A helical minibinder against an LprI-like domain

The target was the lysozyme inhibitor LprI-like N-terminal domain-containing protein of Noviherbaspirillum sp. Root189: MNMVKQFQSHIERRRVALLLAALFMATAGTQANANECTEADLKFSKEYDSCMDKSGGVTVDMRACIHNELERQDVRLNRVYQKYSASLVPNVLKSLREAQRAWIQYRNKDCAWAGAPDENATLGPLIIDGCHLDMTVRRANEFESLLSPR

The starting design was a 73-residue minibinder: MNRYEYKRKFLQQIIESIDRATKKFSKKFKGSDKEYLVEKLEKMIEELKNSDDDDKKEEIIEEAVKIIREVKR

Predicted structure:
């Protein structure tokens, strides 16, 4: 499964090397906050919040903030996905992998639509990047919620 | 979220960032040759806060960012 690779391919294909490893990460089994999915809004890192605050509304700087947070949240998504996947019998795992591949394609197309220019809009690239970040965080939260201990 | 909700979210974040930067500039450049630019930013922020038109907000933000770059030059 190449969630990270497809994500990087969508956002960075034209500019940067696609170097997030397809990985079987051995992640220390730290349980993430079981209550993240109960919050009304997305949770971003303090680093992201500080970066956006310092951007002063400069779009290039805001996109750099988003890119850095995307890297962090993509690592998180892969970690929680792998951890949840490890708990699944083969038939369910096969279905999950198919669903995740479809979700990656949906995210790519939905975010492209979200930021598609209709006139002289300059926020398109920022909207595309933000959409990728939001959807990645939400997906990670979904998998993390499935890891809730008993 | 749909494209209009993303646009609104980022417009609000940008407006807040510009407002905070402008307050900092107001103190830093008081009495300087750049004070005129800071006063222009203050008026633009007032317009942004009073507008319900996201496309108009986007236009004003584009101009405000140009002014911020000039202030930071």
């Amino acid at each position: 499964m190449n969630m990270v690779k497809q994500f990087q391919s969508h956002i960075e294909r034209r500019r940067v090397a696609l170097l997030l490893a397809a990985l079987f990460m051995a992640t220390a089994g730290t349980q993430a906050n079981a209550n993240e999915c109960t919050e009304a809004d997305l949770k971003f890192s303090k680093e992201y919040d500080s970066c956006m605050d310092k951007s002063g509304g400069v779009t290039v700087d805001m996109r750099a903030c988003i890119h850095n947070e995307l890297e962090r949240q993509d690592v998180r998504l892969n970690r929680v996905y792998q951890k949840y996947s490890a708990s699944l019998v083969p038939n369910v795992l096969k279905s999950l992998r198919e669903a995740q591949r479809a979700w990656i394609q949906y995210r790519n197309k939905d975010c492209a639509w979200a930021g598609a220019p209709d006139e002289n809009a300059t926020l398109g690239p920022l909207i595309i990047d933000g959409c990728h970040l939001d959807m990645t965080v939400r997906r990670a939260n979904e998998f993390e919620s499935l890891l809730s201990p008993r | 979220m749909n494209r209009y909700e993303y646009k609104r979210k980022f417009l609000q974040q940008i407006i807040e960032s510009i407002d905070r930067a402008t307050k900092k500039f107001s103190k830093k450049f008081k009495g300087s040759d750049k004070e005129y630019l800071v006063e222009k930013l203050e008026k633009m922020i007032e317009e942004l806060k009073n507008s319900d038109d996201d496309d108009k907000k986007e236009e004003i933000i584009e101009e405000a960012v140009k002014i911020i770059r000039e202030v930071k030059r």

The target site combined a hydrophobic patch (M62, I66, L123, L126 and I127) with acidic residues (D53, D118 and D134) and a loop at G56 to V58. The binder lay against it mainly through helix 1, with helix 3 alongside. All structures and binding outcomes here were computed, not measured. A script chose the swaps, and each mutant was built on and compared with the working design, the best so far.

Given Y6R/F10M, the first mutant was expected to bind far better than the start. In helix 1, Y6 had rested against target C131 and D134; arginine kept the C131 contact and formed a salt bridge with D134. F10 had covered target I66, L126, I127 and G130, whereas the slimmer methionine lay on L126 and I127. Charge pairing and a more adaptable hydrophobic side chain may both have helped. The mutant became the working design.

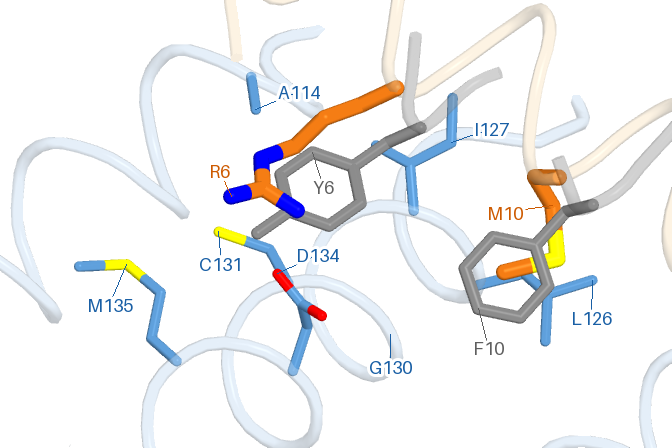
Y6R and F10M near target L126, I127, C131 and D134, with old side chains gray, new ones orange and target residues blue. Each close-up shows one of several predicted models, with close polar atoms joined by dashes; the text follows the consensus of the predictions, so the two can differ.

K9H/A21R/K72R was a predicted downgrade to binding. In helix 1, histidine lost the salt bridge from K9 to target D134, while R21 pressed more closely on target G56 than alanine had. In helix 3, R72 preserved the hydrogen bond to the backbone of target K54. Binder R3 also lost its backbone hydrogen bonds and its pairing with target D118, which passed to binder K7. No single cause stood out.

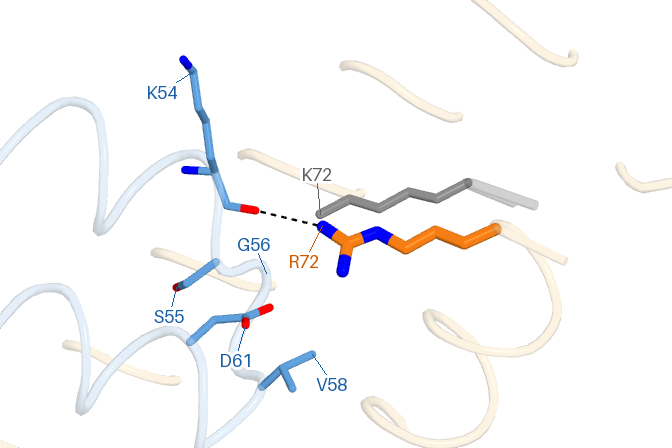
K72R beside target K54, S55 and G56.

For R3F/K7I/L11Y, modelled affinity was far lower, and no reliable bound arrangement emerged. R3 had lain on target W113 and A114 and paired with D118, while K7 and L11 had touched target I127 and L123, respectively. Removing positive charge near an aspartate and adding aromatic bulk may have spoiled the fit of helix 1.

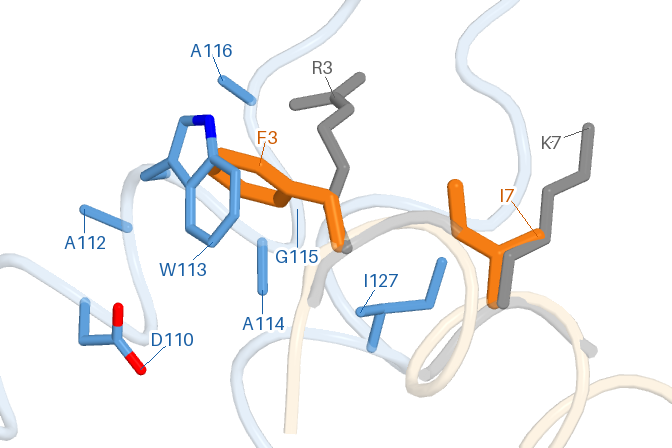
R3F and K7I near target W113, A114 and I127, with the mutant laid onto the earlier pose.

With K7M/I14L/I68L, the binder was expected to fall far short of the working design. M7 still met target I127, and L14 added target L123 to the M62 and L126 contacts of isoleucine. In helix 3, however, L68 only grazed target G56, where isoleucine had packed, and the binder shifted. Side-chain shape may have mattered here, since all the replacements were hydrophobic.

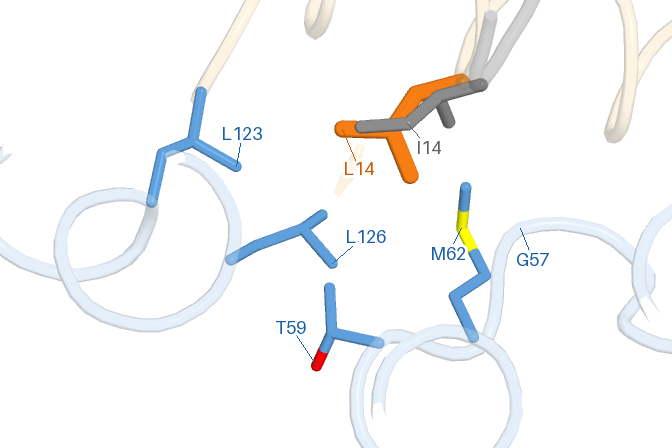
I14L among target M62, L123 and L126.

R6Y/M10I/V65I amounted to a large downgrade in predicted binding. Tyrosine hydrogen-bonded to target D110 but gave up the salt bridge with D134. I10 touched target I127 and G130 instead of L126 and I127, and I65 in helix 3 loosened the hold valine had on target G57 and V58. The binder shifted, and its R3 lost polar contacts. Lost charge pairing and poorer packing could both have contributed.

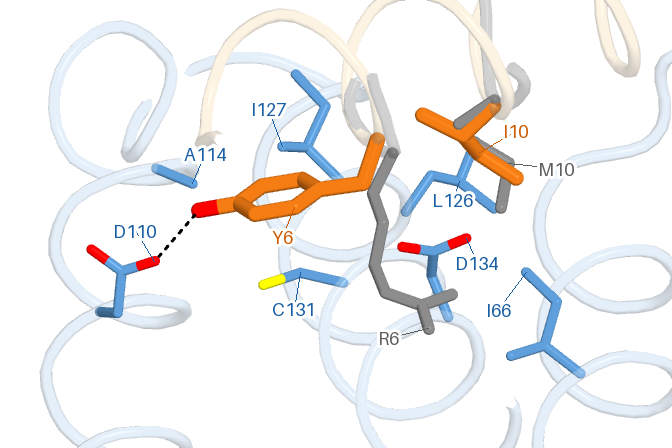
R6Y and M10I near target D110, L126, I127 and D134, with the old binder laid onto the new pose.

The predicted affinity of I14Q/I68V/K72R was higher. Isoleucine at 14 had offered only hydrophobic contact with target M62 and L126; glutamine stayed on M62 and hydrogen-bonded to the backbone of target G57. V68 remained against target G56, and R72 bonded to the backbone of target S55 as well as K54. Binder K7 also paired with target D118. Satisfying exposed backbone groups plausibly helped, although K72R had appeared in a losing mutant too. All these swaps entered the working design.

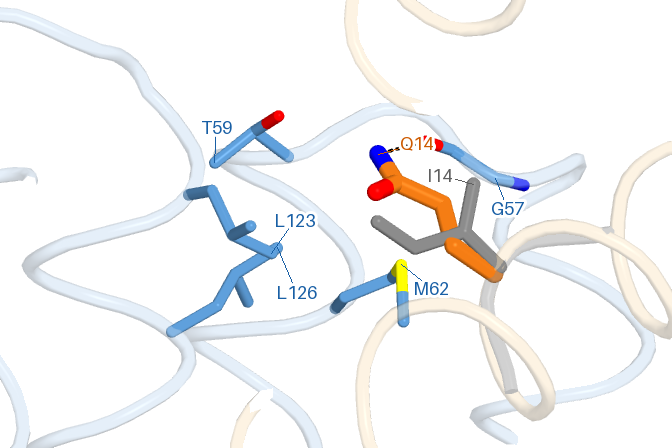
I14Q near target G57, M62 and L126.

Given K9H/Q12R in helix 1, binding was expected roughly to equal that of the working design. K9 had reached target D134 and the backbone of E39, whereas histidine engaged only E39. Q12 had lacked a stable partner, and arginine formed a salt bridge with E39. One ion pair may simply have replaced another, and the working design stayed unchanged.

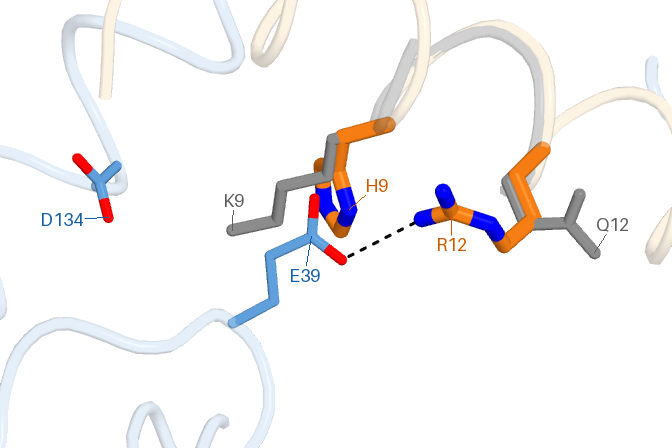
K9H and Q12R near target E39 and D134.

K7R/K9H/Q12R was neutral for predicted binding. H9 and R12 again settled by target E39. Like lysine, R7 laid its aliphatic stem on target L123 and I127 and paired its charged tip with D118. Since only K7R distinguished this mutant from the previous one, the two basic residues appeared interchangeable in this setting.

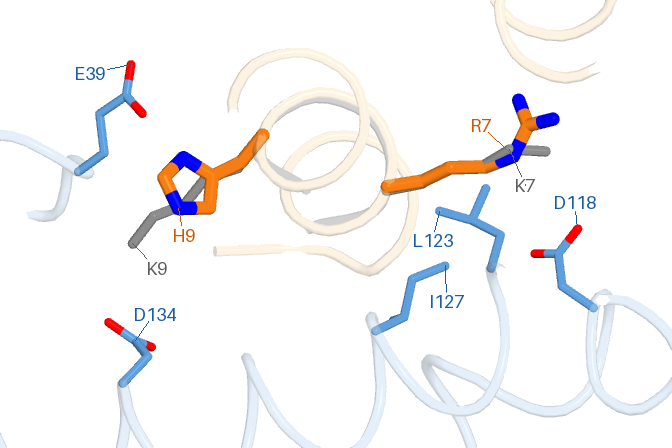
K7R and K9H near target E39, D118, I127 and D134.

For R3P/K9H/R20K, computed affinity was similar to that of the working design. Proline, often tolerated in the first turn of a helix, kept the packing of R3 on target W113 and A114 but not on P117. K20 preserved the salt bridge to target D53, and H9 had no lasting partner. Neither a long side chain at 3 nor a contact at 9 seemed essential.

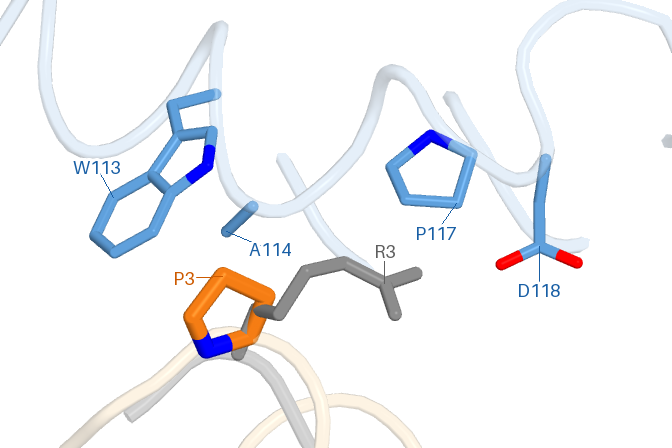
R3P beside target W113, A114 and P117.

With R3S/R6N/K7M, the mutant was expected to fall short of the working design. Serine still touched target W113 and A114. N6 and M7 both lay on target I127, but the salt bridges from R6 to target E39 and D134 and from K7 to D118 were gone. Stripping positive charge from a stretch facing acidic residues was the likeliest explanation.

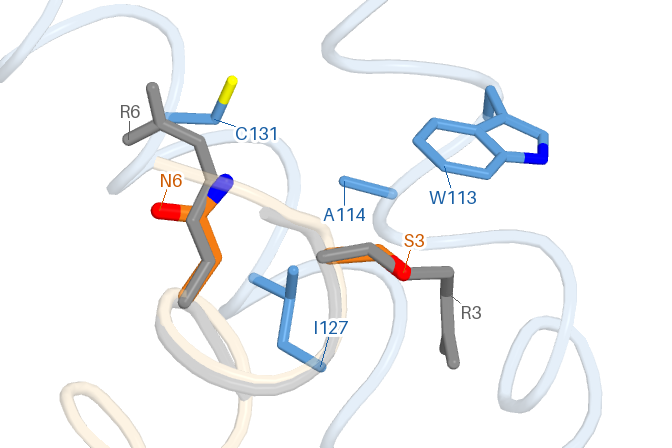
R3S and R6N near target W113, A114, I127 and C131, with the old binder laid onto the new pose.

K9E/R20L counted as a neutral change in modelled binding. Glutamate lost the links from K9 to target E39 and D134, and leucine touched target D53 without the former salt bridge. Binder Q13 gained packing on target M52 and M62. Either that compensated or these ion pairs contributed little, as is common for exposed ones.

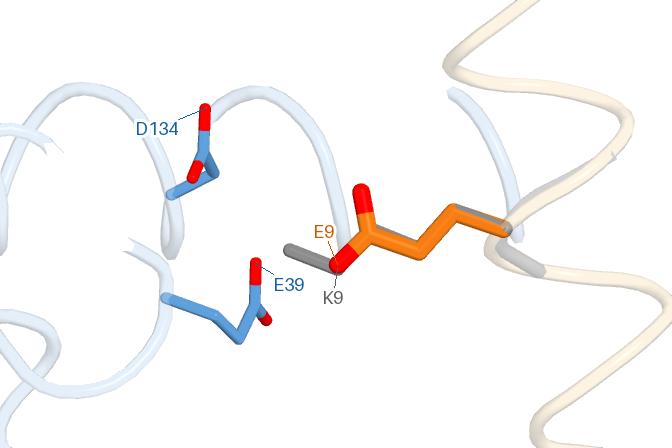
K9E near target E39 and D134.

The predicted affinity of E62D/R69I was likewise about the same. In helix 3, E62 had only brushed target A121 and T122, and the shorter aspartate hydrogen-bonded to T122. Isoleucine packed on target V58 as arginine had, suggesting that this contact needed no charge. Binder K7 lost its bridge to target D118 while binder R3 regained backbone hydrogen bonds. The mutant was not kept.

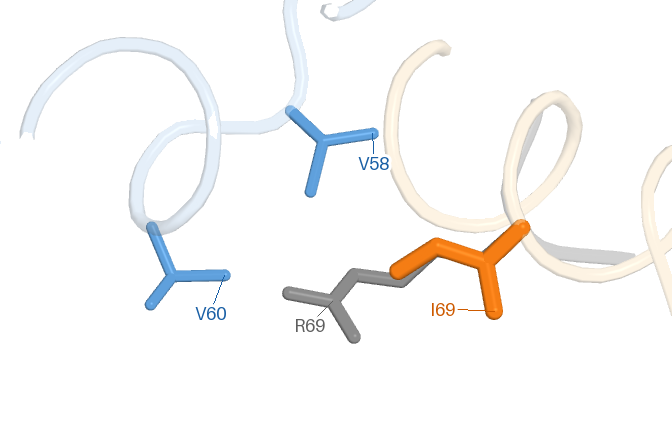
R69I beside target V58 and V60.

Given K7F/V65Y/V68N, binding was expected to be far weaker. Phenylalanine covered target L123 and I127 but could not pair with D118 as lysine had. Tyrosine put a large ring on target G57 and V58, where valine had touched V58, and asparagine lost the contact of V68 with target G56. Lost charge and a poorer fit against the loop were both plausible causes.

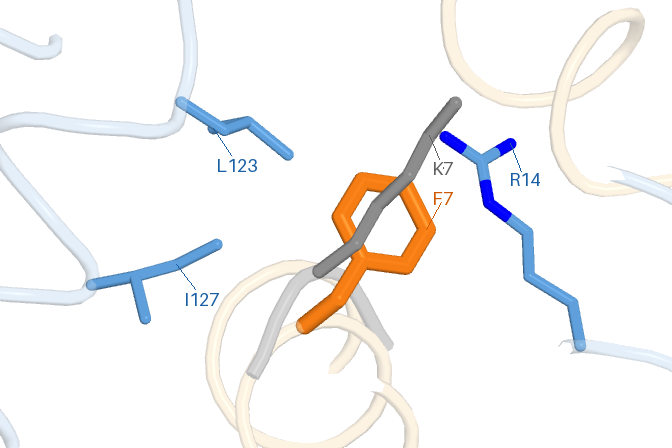
K7F near target L123 and I127, with the old binder laid onto the new pose.

Q14I/V65T was neutral in the binding prediction. Restoring isoleucine removed the hydrogen bond to target G57 and recovered packing on L126. Threonine, close to valine in shape, touched target G57 instead of V58. The glutamine hydrogen bond thus seemed dispensable, perhaps because hydrophobic contact could replace it, though the working design retained Q14.

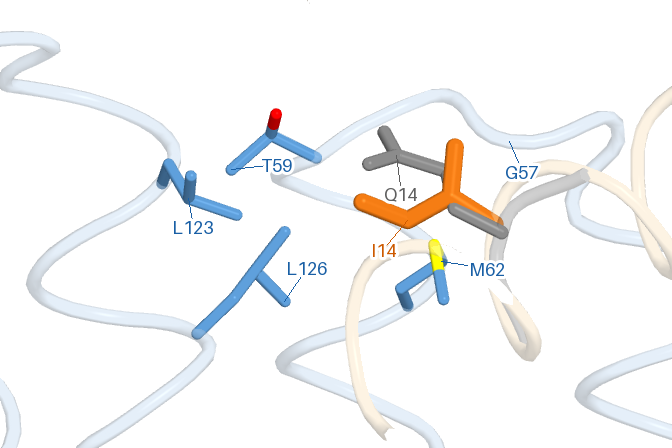
Q14I near target G57, M62 and L126.

For K7R/R69M/R72L, modelled affinity was far lower, and the complex could not be placed with confidence. K7 had paired with target D118, R69 had rested on V58, and R72 had bonded to the backbone of K54 and S55. Because K7R and an uncharged residue at 69 had each been tolerated in other mutants, suspicion fell on L72, whose side chain cannot donate hydrogen bonds. That swap was never tested alone.

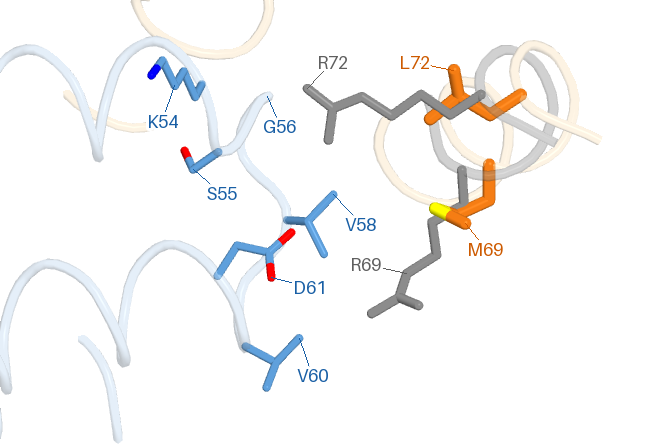
R69M and R72L near target K54, S55 and V58, with the mutant laid onto the earlier pose.

With M10L/A21P, the mutant was expected to fall far short of the working design. Leucine met target L126 and I127, where methionine had met L123 and L126. Proline grazed target D53 much as alanine had grazed G56, but binder Q14 and V68 lost their packing on the target loop. Proline this far along helix 1 may have distorted it, although a cost from the branched leucine could not be excluded.

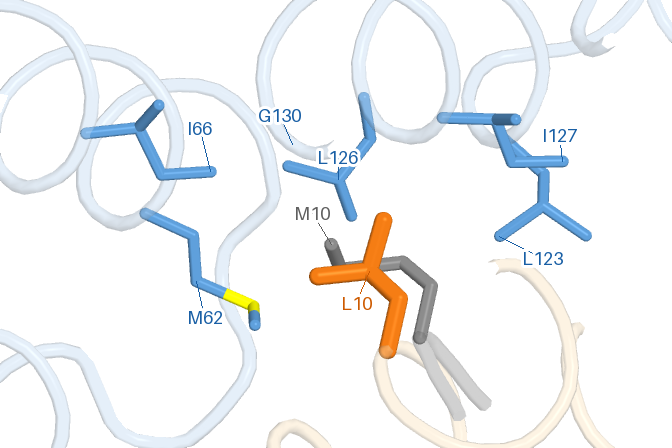
M10L among target L123, L126 and I127.

R3P/K7R/R20K was a predicted upgrade to binding. P3 stayed on target W113 and A114 while losing P117, R7 kept the contacts of lysine with target D118, L123 and I127, and K20 still paired with target D53. Binder M10 and Q14 gained packing on target I127 and L126, respectively. Similar changes had accompanied the neutral R3P/K9H/R20K, so the contacts did not readily explain the gain. This mutant kept K9 and added R7, and it became the working design.

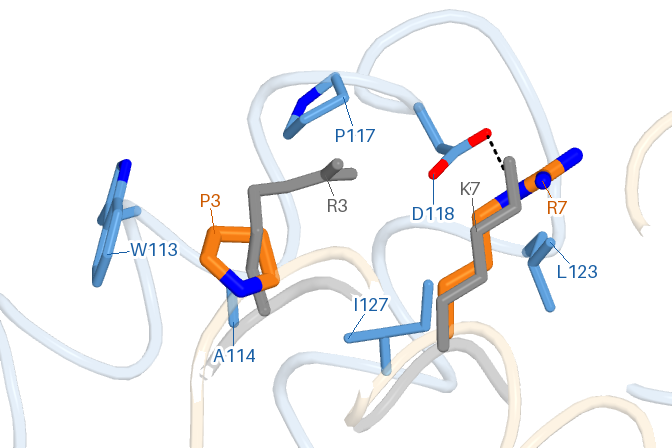
R3P and K7R near target W113, A114, D118 and I127.

The best design overall carried R3P/Y6R/K7R/F10M/I14Q/R20K/I68V/K72R, had a confidently modelled interface and was predicted to bind far better than the start: MNPYERRRKMLQQQIESIDKATKKFSKKFKGSDKEYLVEKLEKMIEELKNSDDDDKKEEIIEEAVKIVREVRR

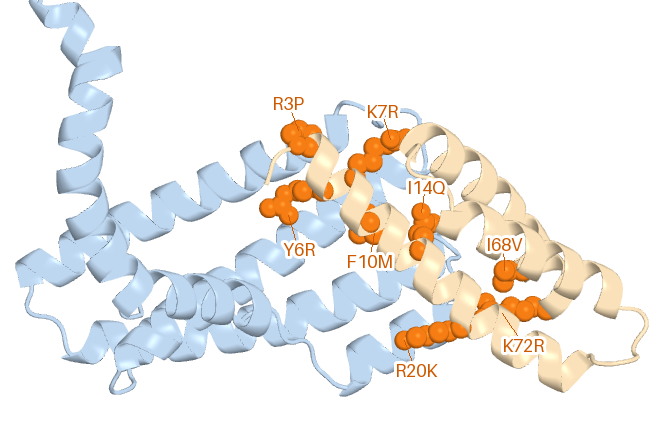
The final complex, with the target pale blue, the binder pale orange and side chains that differ from the start as orange spheres.

Although swaps were always tested in groups, the predictions favored a consistent arrangement. In binder helix 1, it comprised arginine at 6 facing target D134, arginine or lysine at 7 spanning target I127 and D118, and methionine at 10 with leucine at 11 on the hydrophobic patch. Glutamine or isoleucine suited position 14 against target M62, and proline or arginine suited position 3 against W113 and A114. Positions 9 and 20 were more permissive.

In binder helix 3, the predictions favored compact, beta-branched residues along the target loop, valine or threonine at 65 and valine or isoleucine at 68, with a basic hydrogen-bond donor at 72 for the backbone around target K54. The changes to avoid, each seen only in mutants predicted to bind worse, were loss of positive charge at 6, 7 or 72, branched replacements for M10, larger residues at 65, leucine or asparagine at 68, and proline at 21.